# Side-chain changes in a nanobody designed against a Chloroflexota ester cyclase

Target, an ester cyclase from a Chloroflexota bacterium: MPRMTLMTLERNRTSILRFFRDVIGAGNLDLLDEIAVEDYEDHVALSGQGRGREGLKLRVAKIRAAFQPRHELHDVIVDADRVAVHWTLSGVHSAEFLGLTPTRKRVEFDGVDIYTMRDGRMAAHWNVVDMWAFYRQVGGPIHK

Starting nanobody (VHH): EVQLVESGGGLVQAGGSLRLSCVASGITISNYNMAWYRQPPGNERDWVATIFSKIAVYADSVKGRFTVSRDNAKNTLYLQMNSLEPEDTATYYCWDANNDIWGQGTLVTVSS

Here is the predicted structure of the unmutated complex.
């Protein structure tokens, strides 16, 4: 691989690892100013999340309030313009999320996130999350 | 050892205000999900609000009337309750989601 391509892959990987560890895991939302583009596009935005990088900050805050999550990263697949992550989230259901009042139950569920990368920064996002595992563990019906 | 101690409850007339405190020891509350719950007489505990960092999420029944805040220097969580109604009568508890620790509660009675 060309030397510039290897540097691009390393930059993309580092940004995503910092996102999961420092932003989601530790709550350092201001780090998104370094690792996400201002016009960030979320194809799976939460209700009321809003647009862009500021919307991503609110999304992370909502997920942290709901679960105080810990992610175990199983696979991190890096390409020049994309990163895919297979993870397990563990946490405690501690705030309203997707219409469900918090159950205080421990939860553990998997997902795959795919990020489009631009100049080493997160530019767009899509995911699939095992929401059936979540709902089964907390015992609640789905609203919306 | 993690301990949570609530205070500030009492008797108040409808339309009044109270501020509850939850003093924590054994943890630094600024980095944990902390919550307020309430238990009306003869009922189960109901979720009131959860705070993470500076962001709070509220139950619909208290939204706009109750505000959660904290004082990092005192390691204390607050619940400001305004426009109190008789239906707000309950024992109020703070909860540490990370350690699954409850305080002993503080009684709030709202009279007509």

The site spanned the target's helical residues A61, R64 and A65, loop residues Q68, S94, A95, E96, T101 and P102, and strand residue R104. The nanobody met it through N33 in CDR1, several CDR2 residues, W95 in CDR3, and framework residues Y37, W47 and W102.

All structures and binding outcomes were computed rather than measured. Numbering is sequential along each chain. Every change was made in the binder, and each variant was compared with the template, the best design up to that point.

## 1. N33R and N98F

N33R with N98F was predicted to impair binding severely. Binder N33 had hydrogen-bonded to target Q68, S94 and the backbone of R64 and A65, while N98 in CDR3 only grazed Q68. The variant could not be placed reliably. A long arginine may not fit where asparagine did, but neither change was isolated.

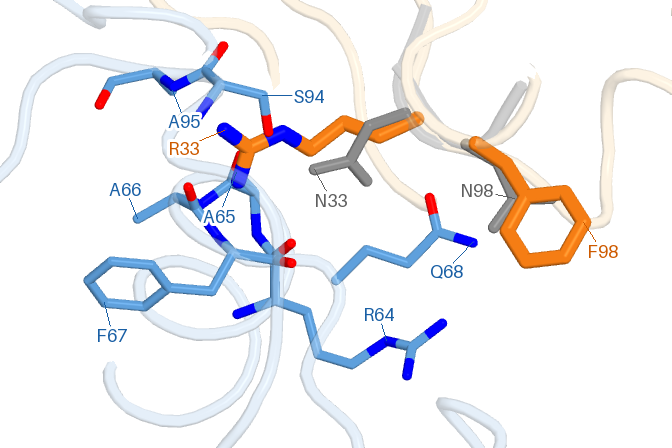
N33R and N98F laid onto the template's pose near target R64, A65, Q68 and S94, with old side chains gray, new ones orange and target residues blue. The close-ups each come from a single predicted structure, whose polar contacts are dashed; some don't hold up in repeat predictions, and the text doesn't count them.

## 2. T50V and A97F

Against the template, the T50V/A97F variant lost heavily on predicted affinity. Binder T50 in CDR2 had lain against target S94 and A95, hydrogen-bonding to the S94 backbone; A97 in CDR3 brushed V92 and S94. No dependable complex emerged. Valine lacks threonine's hydroxyl and phenylalanine adds considerable bulk, so either could have been responsible.

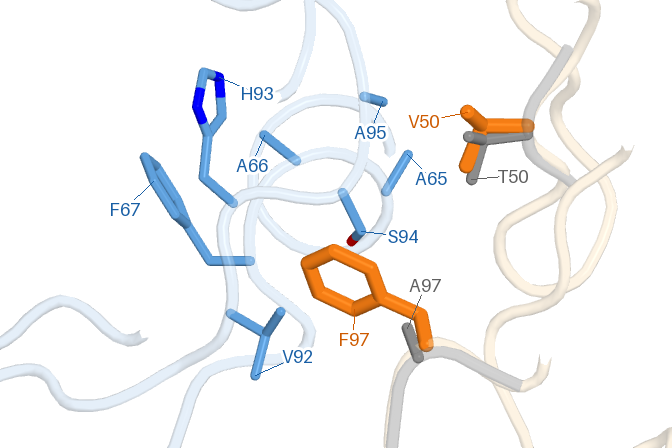
T50V and A97F overlaid on the template's pose near target V92, S94 and A95.

## 3. V57T

Predicted binding under V57T was greatly impaired. Binder V57 in CDR2 had rested on target A95, and the variant had no settled binding mode. Threonine is similar in shape, which suggests that a hydroxyl was poorly tolerated at this nonpolar contact.

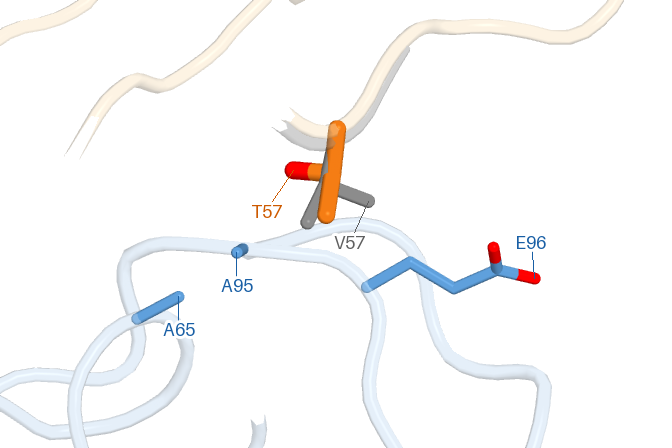
V57T overlaid on the template's pose beside target A65, A95 and E96.

## 4. I55F

I55F was predicted to improve binding substantially. Binder I55 in CDR2 had contacted only target A61, whereas F55 also reached L58, K62 and A65. The ring plausibly covered more of the helix's nonpolar surface, including the hydrocarbon stem of the lysine. This variant became the template.

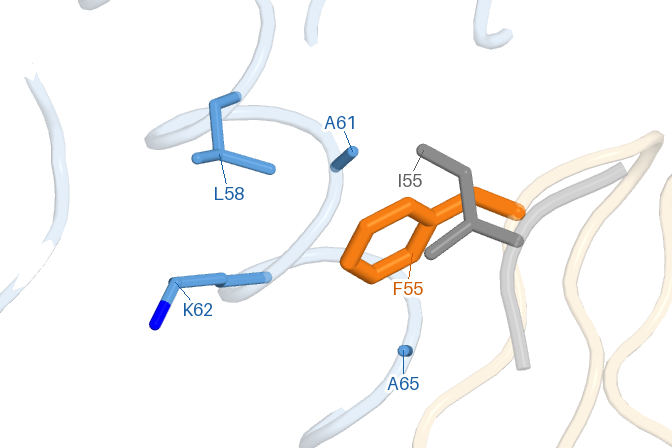
I55F against target L58, A61, K62 and A65.

## 5. F52W and A97K

The F52W/A97K variant fell far behind the template in predicted affinity. Binder F52 in CDR2 had covered target G27, A61 and R64, and A97 lay at the edge of V92 and S94. The variant's placement was uncertain. Both replacements were larger, and lysine added charge, but their effects could not be separated.

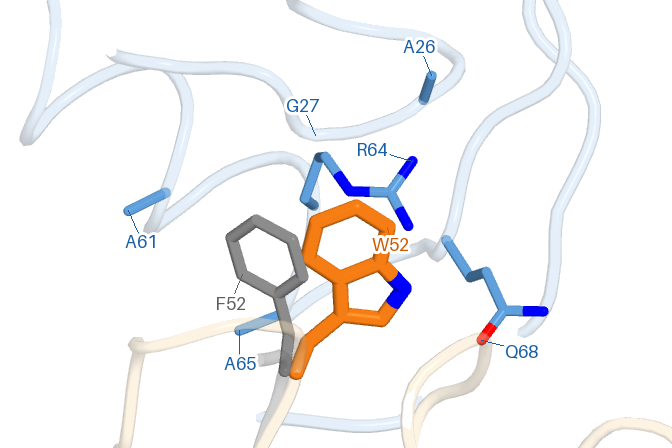
F52W overlaid on the template's pose near target G27, A61, R64 and A65.

## 6. F52Q and V57I

With F52Q and V57I, modelled binding was much weaker. The pose shifted: binder Q52 hydrogen-bonded to target R64 but lost G27, and I57 met A61 and K62 instead of A95. Binder N33 lost its backbone bond to Q68 and its packing against A65 and Q68. New contacts, including a bond from binder Y37 to the target's S94 backbone, apparently did not compensate.

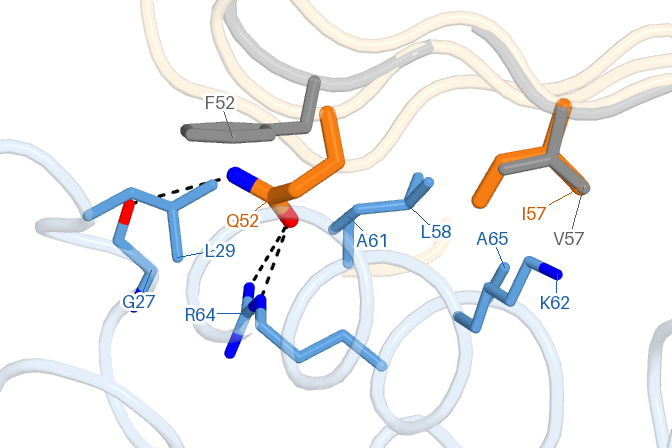
F52Q and V57I near target A61, K62 and R64, with the old binder laid onto the new pose.

## 7. N31L and F55Q

N31L with F55Q was expected to weaken binding sharply. Binder N31 in CDR1 had only skimmed target R64 and Q68, whereas F55 covered the helix from L58 to A65. No convincing complex was obtained, and the lost ring seemed the likelier cause.

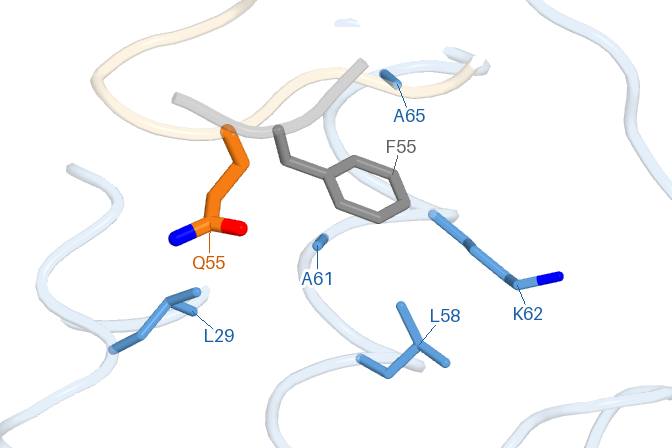
F55Q near target L58, A61, K62 and A65.

## 8. F55Q

F55Q alone also lost to the template by a wide predicted margin, again without a reliable pose. It was thus sufficient for a large loss without N31L. A polar amide was presumably a poor partner for target L58, A61 and A65.

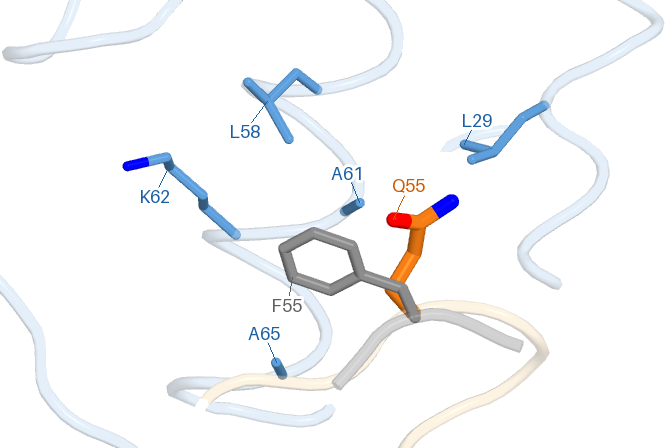
F55Q overlaid on the template's pose beside target L58, A61, K62 and A65.

## 9. A97N

Under A97N, computed binding was severely impaired, and the binder's placement became unreliable. Binder A97 had made only marginal contact with target V92 and S94, which did not explain so large an effect. The position may leave little room for a larger or polar group.

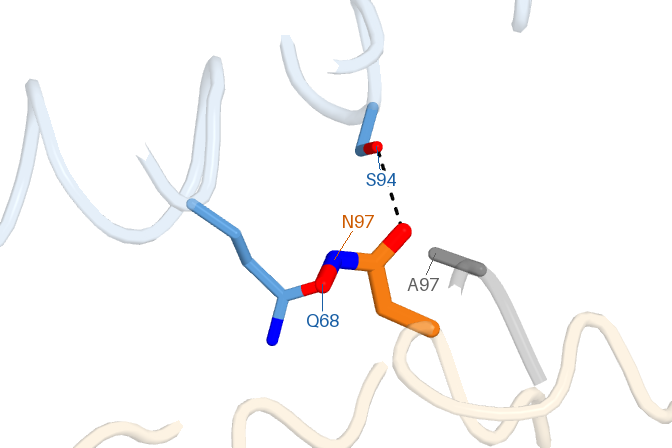
A97N near target Q68 and S94.

## 10. Y32M and F52Y

Y32M with F52Y was predicted to reduce binding greatly. Binder Y32 in CDR1 had just reached target Q68, while F52 lay over G27, A61 and R64. The variant found no clear pose. Tyrosine's hydroxyl may have been hard to accommodate, or methionine may have disturbed CDR1.

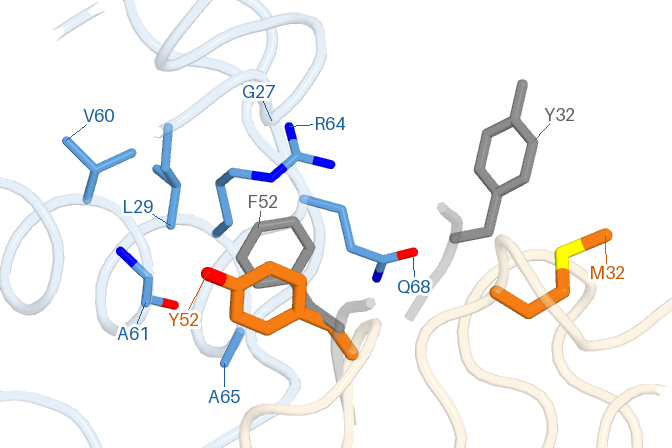
F52Y and Y32M near target G27, A61, R64 and Q68.

## 11. N31D and F55M

Against the template, the N31D/F55M variant was far weaker in predicted affinity. In a shifted pose, binder D31 made no lasting contact, and M55 kept target L58 and A61 but traded K62 and A65 for L29 and K57. Binder N33 lost hydrogen bonds to A65 and Q68. Flexible methionine may have held the helix less firmly than a ring, although N31D could have contributed.

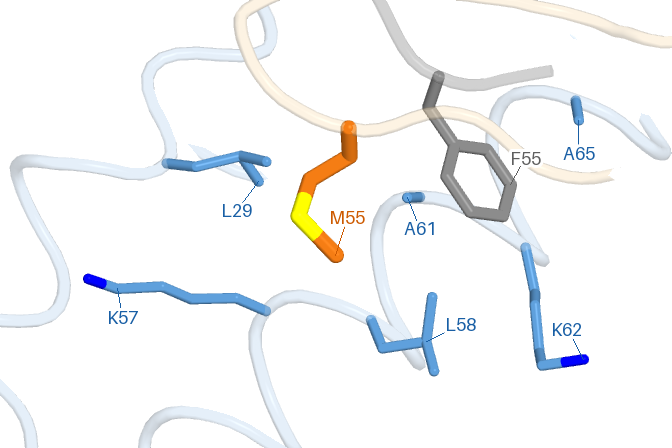
F55M near target L29, K57, L58 and A61.

## 12. I29F and S53D

Predicted binding under I29F and S53D was improved. Neither binder position, in CDR1 and CDR2 respectively, touched the target consistently before or after, so contacts did not explain the gain. An effect on loop shape was possible. Both changes entered the template.

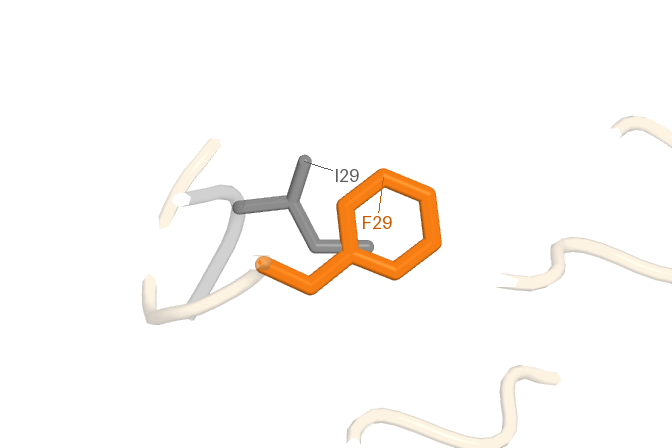
I29F, with no target residue close enough to be drawn.

## 13. Y32N and N98Q

Y32N with N98Q was predicted to improve binding. Binder N32 grazed target Q68 as Y32 had. In this template N98 hydrogen-bonded to Q68, and Q98 kept that bond with a longer amide side chain. The unchanged contacts left the gain unexplained, and both changes were carried forward.

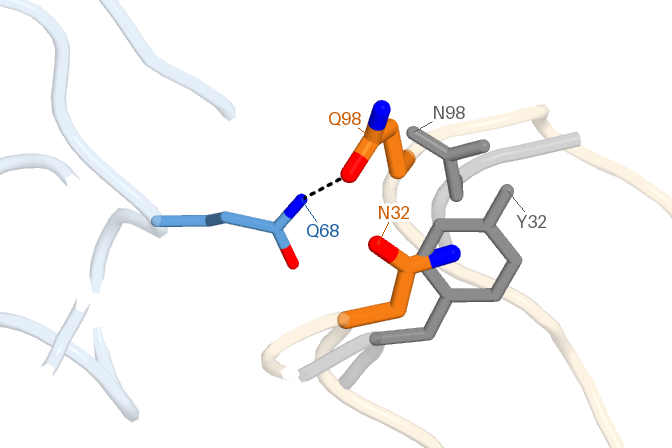
N98Q and Y32N beside target Q68.

## 14. F52W and F55A

The F52W/F55A variant lost to the template on predicted affinity. Binder W52 kept the phenylalanine's contacts and added target L29, but A55 reached only A61. Binder N31 lost a hydrogen bond that the template made to the target's A26 backbone, and N33 lost bonds to Q68 and S94. Tryptophan could evidently fit here, but apparently did not make up for the uncovered helix.

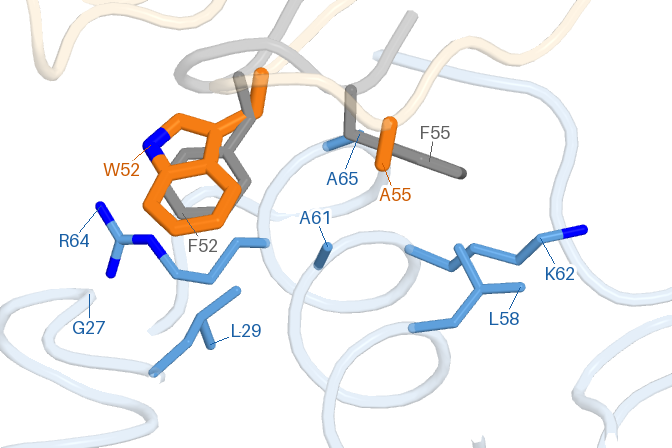
F52W and F55A near target G27, L29, L58, A61 and A65.

## 15. W95M and A97D

With W95M and A97D, binding was predicted to be strongly impaired. Binder W95 had spanned target S94 and R104; M95 retained only R104, with which D97 formed a salt bridge. Binder N31 lost its bond to A26, and N33 its bonds to A65 and Q68. The new charge pair seemingly could not offset these losses.

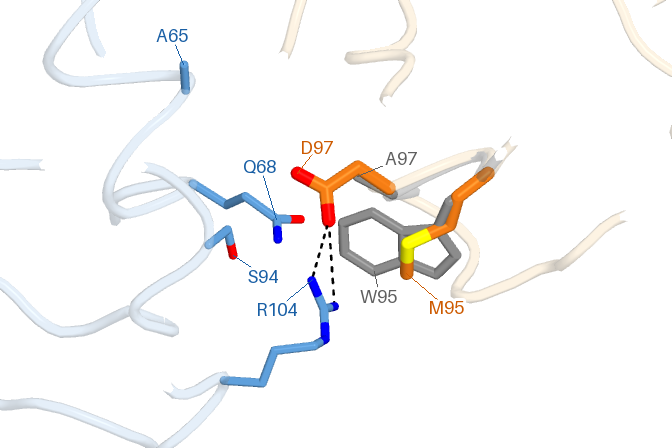
W95M and A97D near target S94 and R104, with the old binder laid onto the new pose.

## 16. N32D and T50S

N32D with T50S was expected to impair binding badly, and no trustworthy pose emerged. Serine kept a hydroxyl for the target's S94 backbone but lacked the methyl that may have helped binder T50 fit against S94 and A95. The charge introduced by D32, near target Q68, was another possible cause.

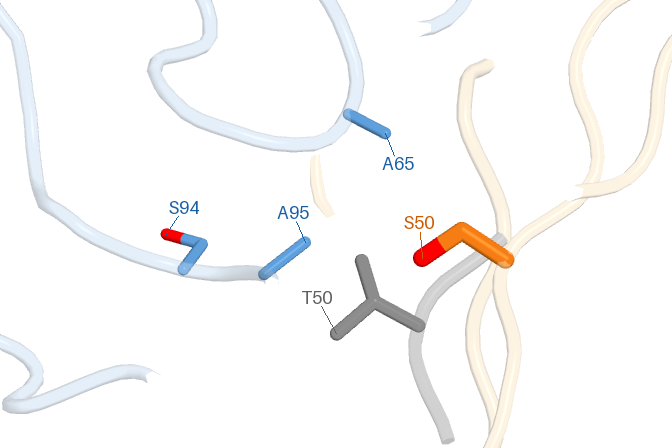
T50S beside target A65, S94 and A95.

## 17. N31G and N33S

The N31G/N33S variant roughly tied with the template on predicted affinity and was not adopted. Binder G31 lost the hydrogen bonds to target A26 and R64. S33 kept only the R64 backbone bond and contact with Q68. Binder Q98 lost its bond to Q68, while T50 gained contact with A65. The tie suggested that the full hydrogen-bond network was not essential.

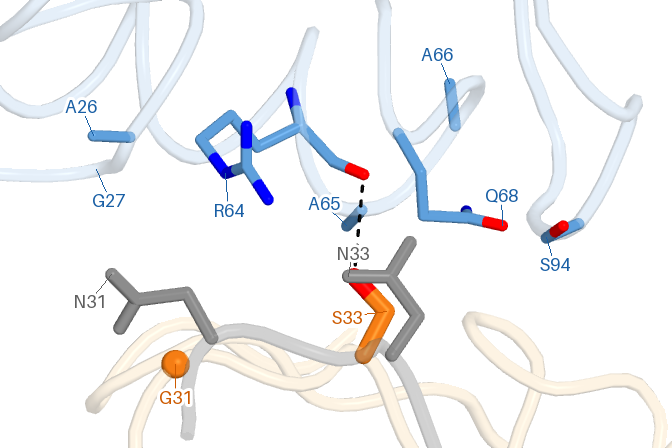
N33S and N31G near target A26, R64, A65, Q68 and S94.

## The final design and what the target favors

Variant 13 was the best overall, combining I29F, Y32N, S53D, I55F and N98Q. Its interface was modelled with confidence, and its predicted binding was far better than that of the starting design.

Final nanobody: EVQLVESGGGLVQAGGSLRLSCVASGITFSNNNMAWYRQPPGNERDWVATIFDKFAVYADSVKGRFTVSRDNAKNTLYLQMNSLEPEDTATYYCWDAQNDIWGQGTLVTVSS

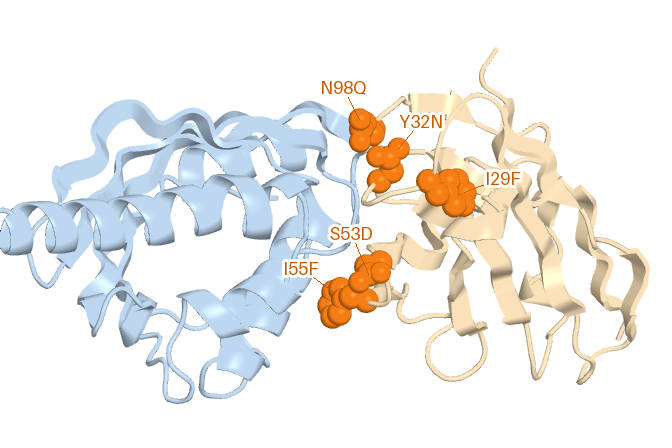
The final complex, with the target pale blue, the binder pale orange and side chains that differ from the start as orange spheres.

The predictions favored aromatic cover of the target's helix. Phenylalanine at binder position 55, over target L58, A61, K62 and A65, gave the clearest gain, with F52 alongside on G27, A61, R64 and A65. At the target's S94–A95 loop, they favored keeping binder T50, a nonpolar V57 and a small A97. Binder W47 covered target A95, E96, T101 and P102, while Y37, W95 and W102 met R104; of these aromatics, only W95 was varied.

Compact polar residues suited the region around target R64 and Q68, served by binder N31, N33 and Q98, although glycine at 31 with serine at 33 was tolerated. The clearest changes to avoid were glutamine at 55, threonine at 57 and asparagine at 97, each of which alone caused a large predicted loss. Every other enlargement of A97 also fared poorly, though always alongside a second change. New hydrogen bonds or a salt bridge did not rescue variants that gave up an aromatic contact.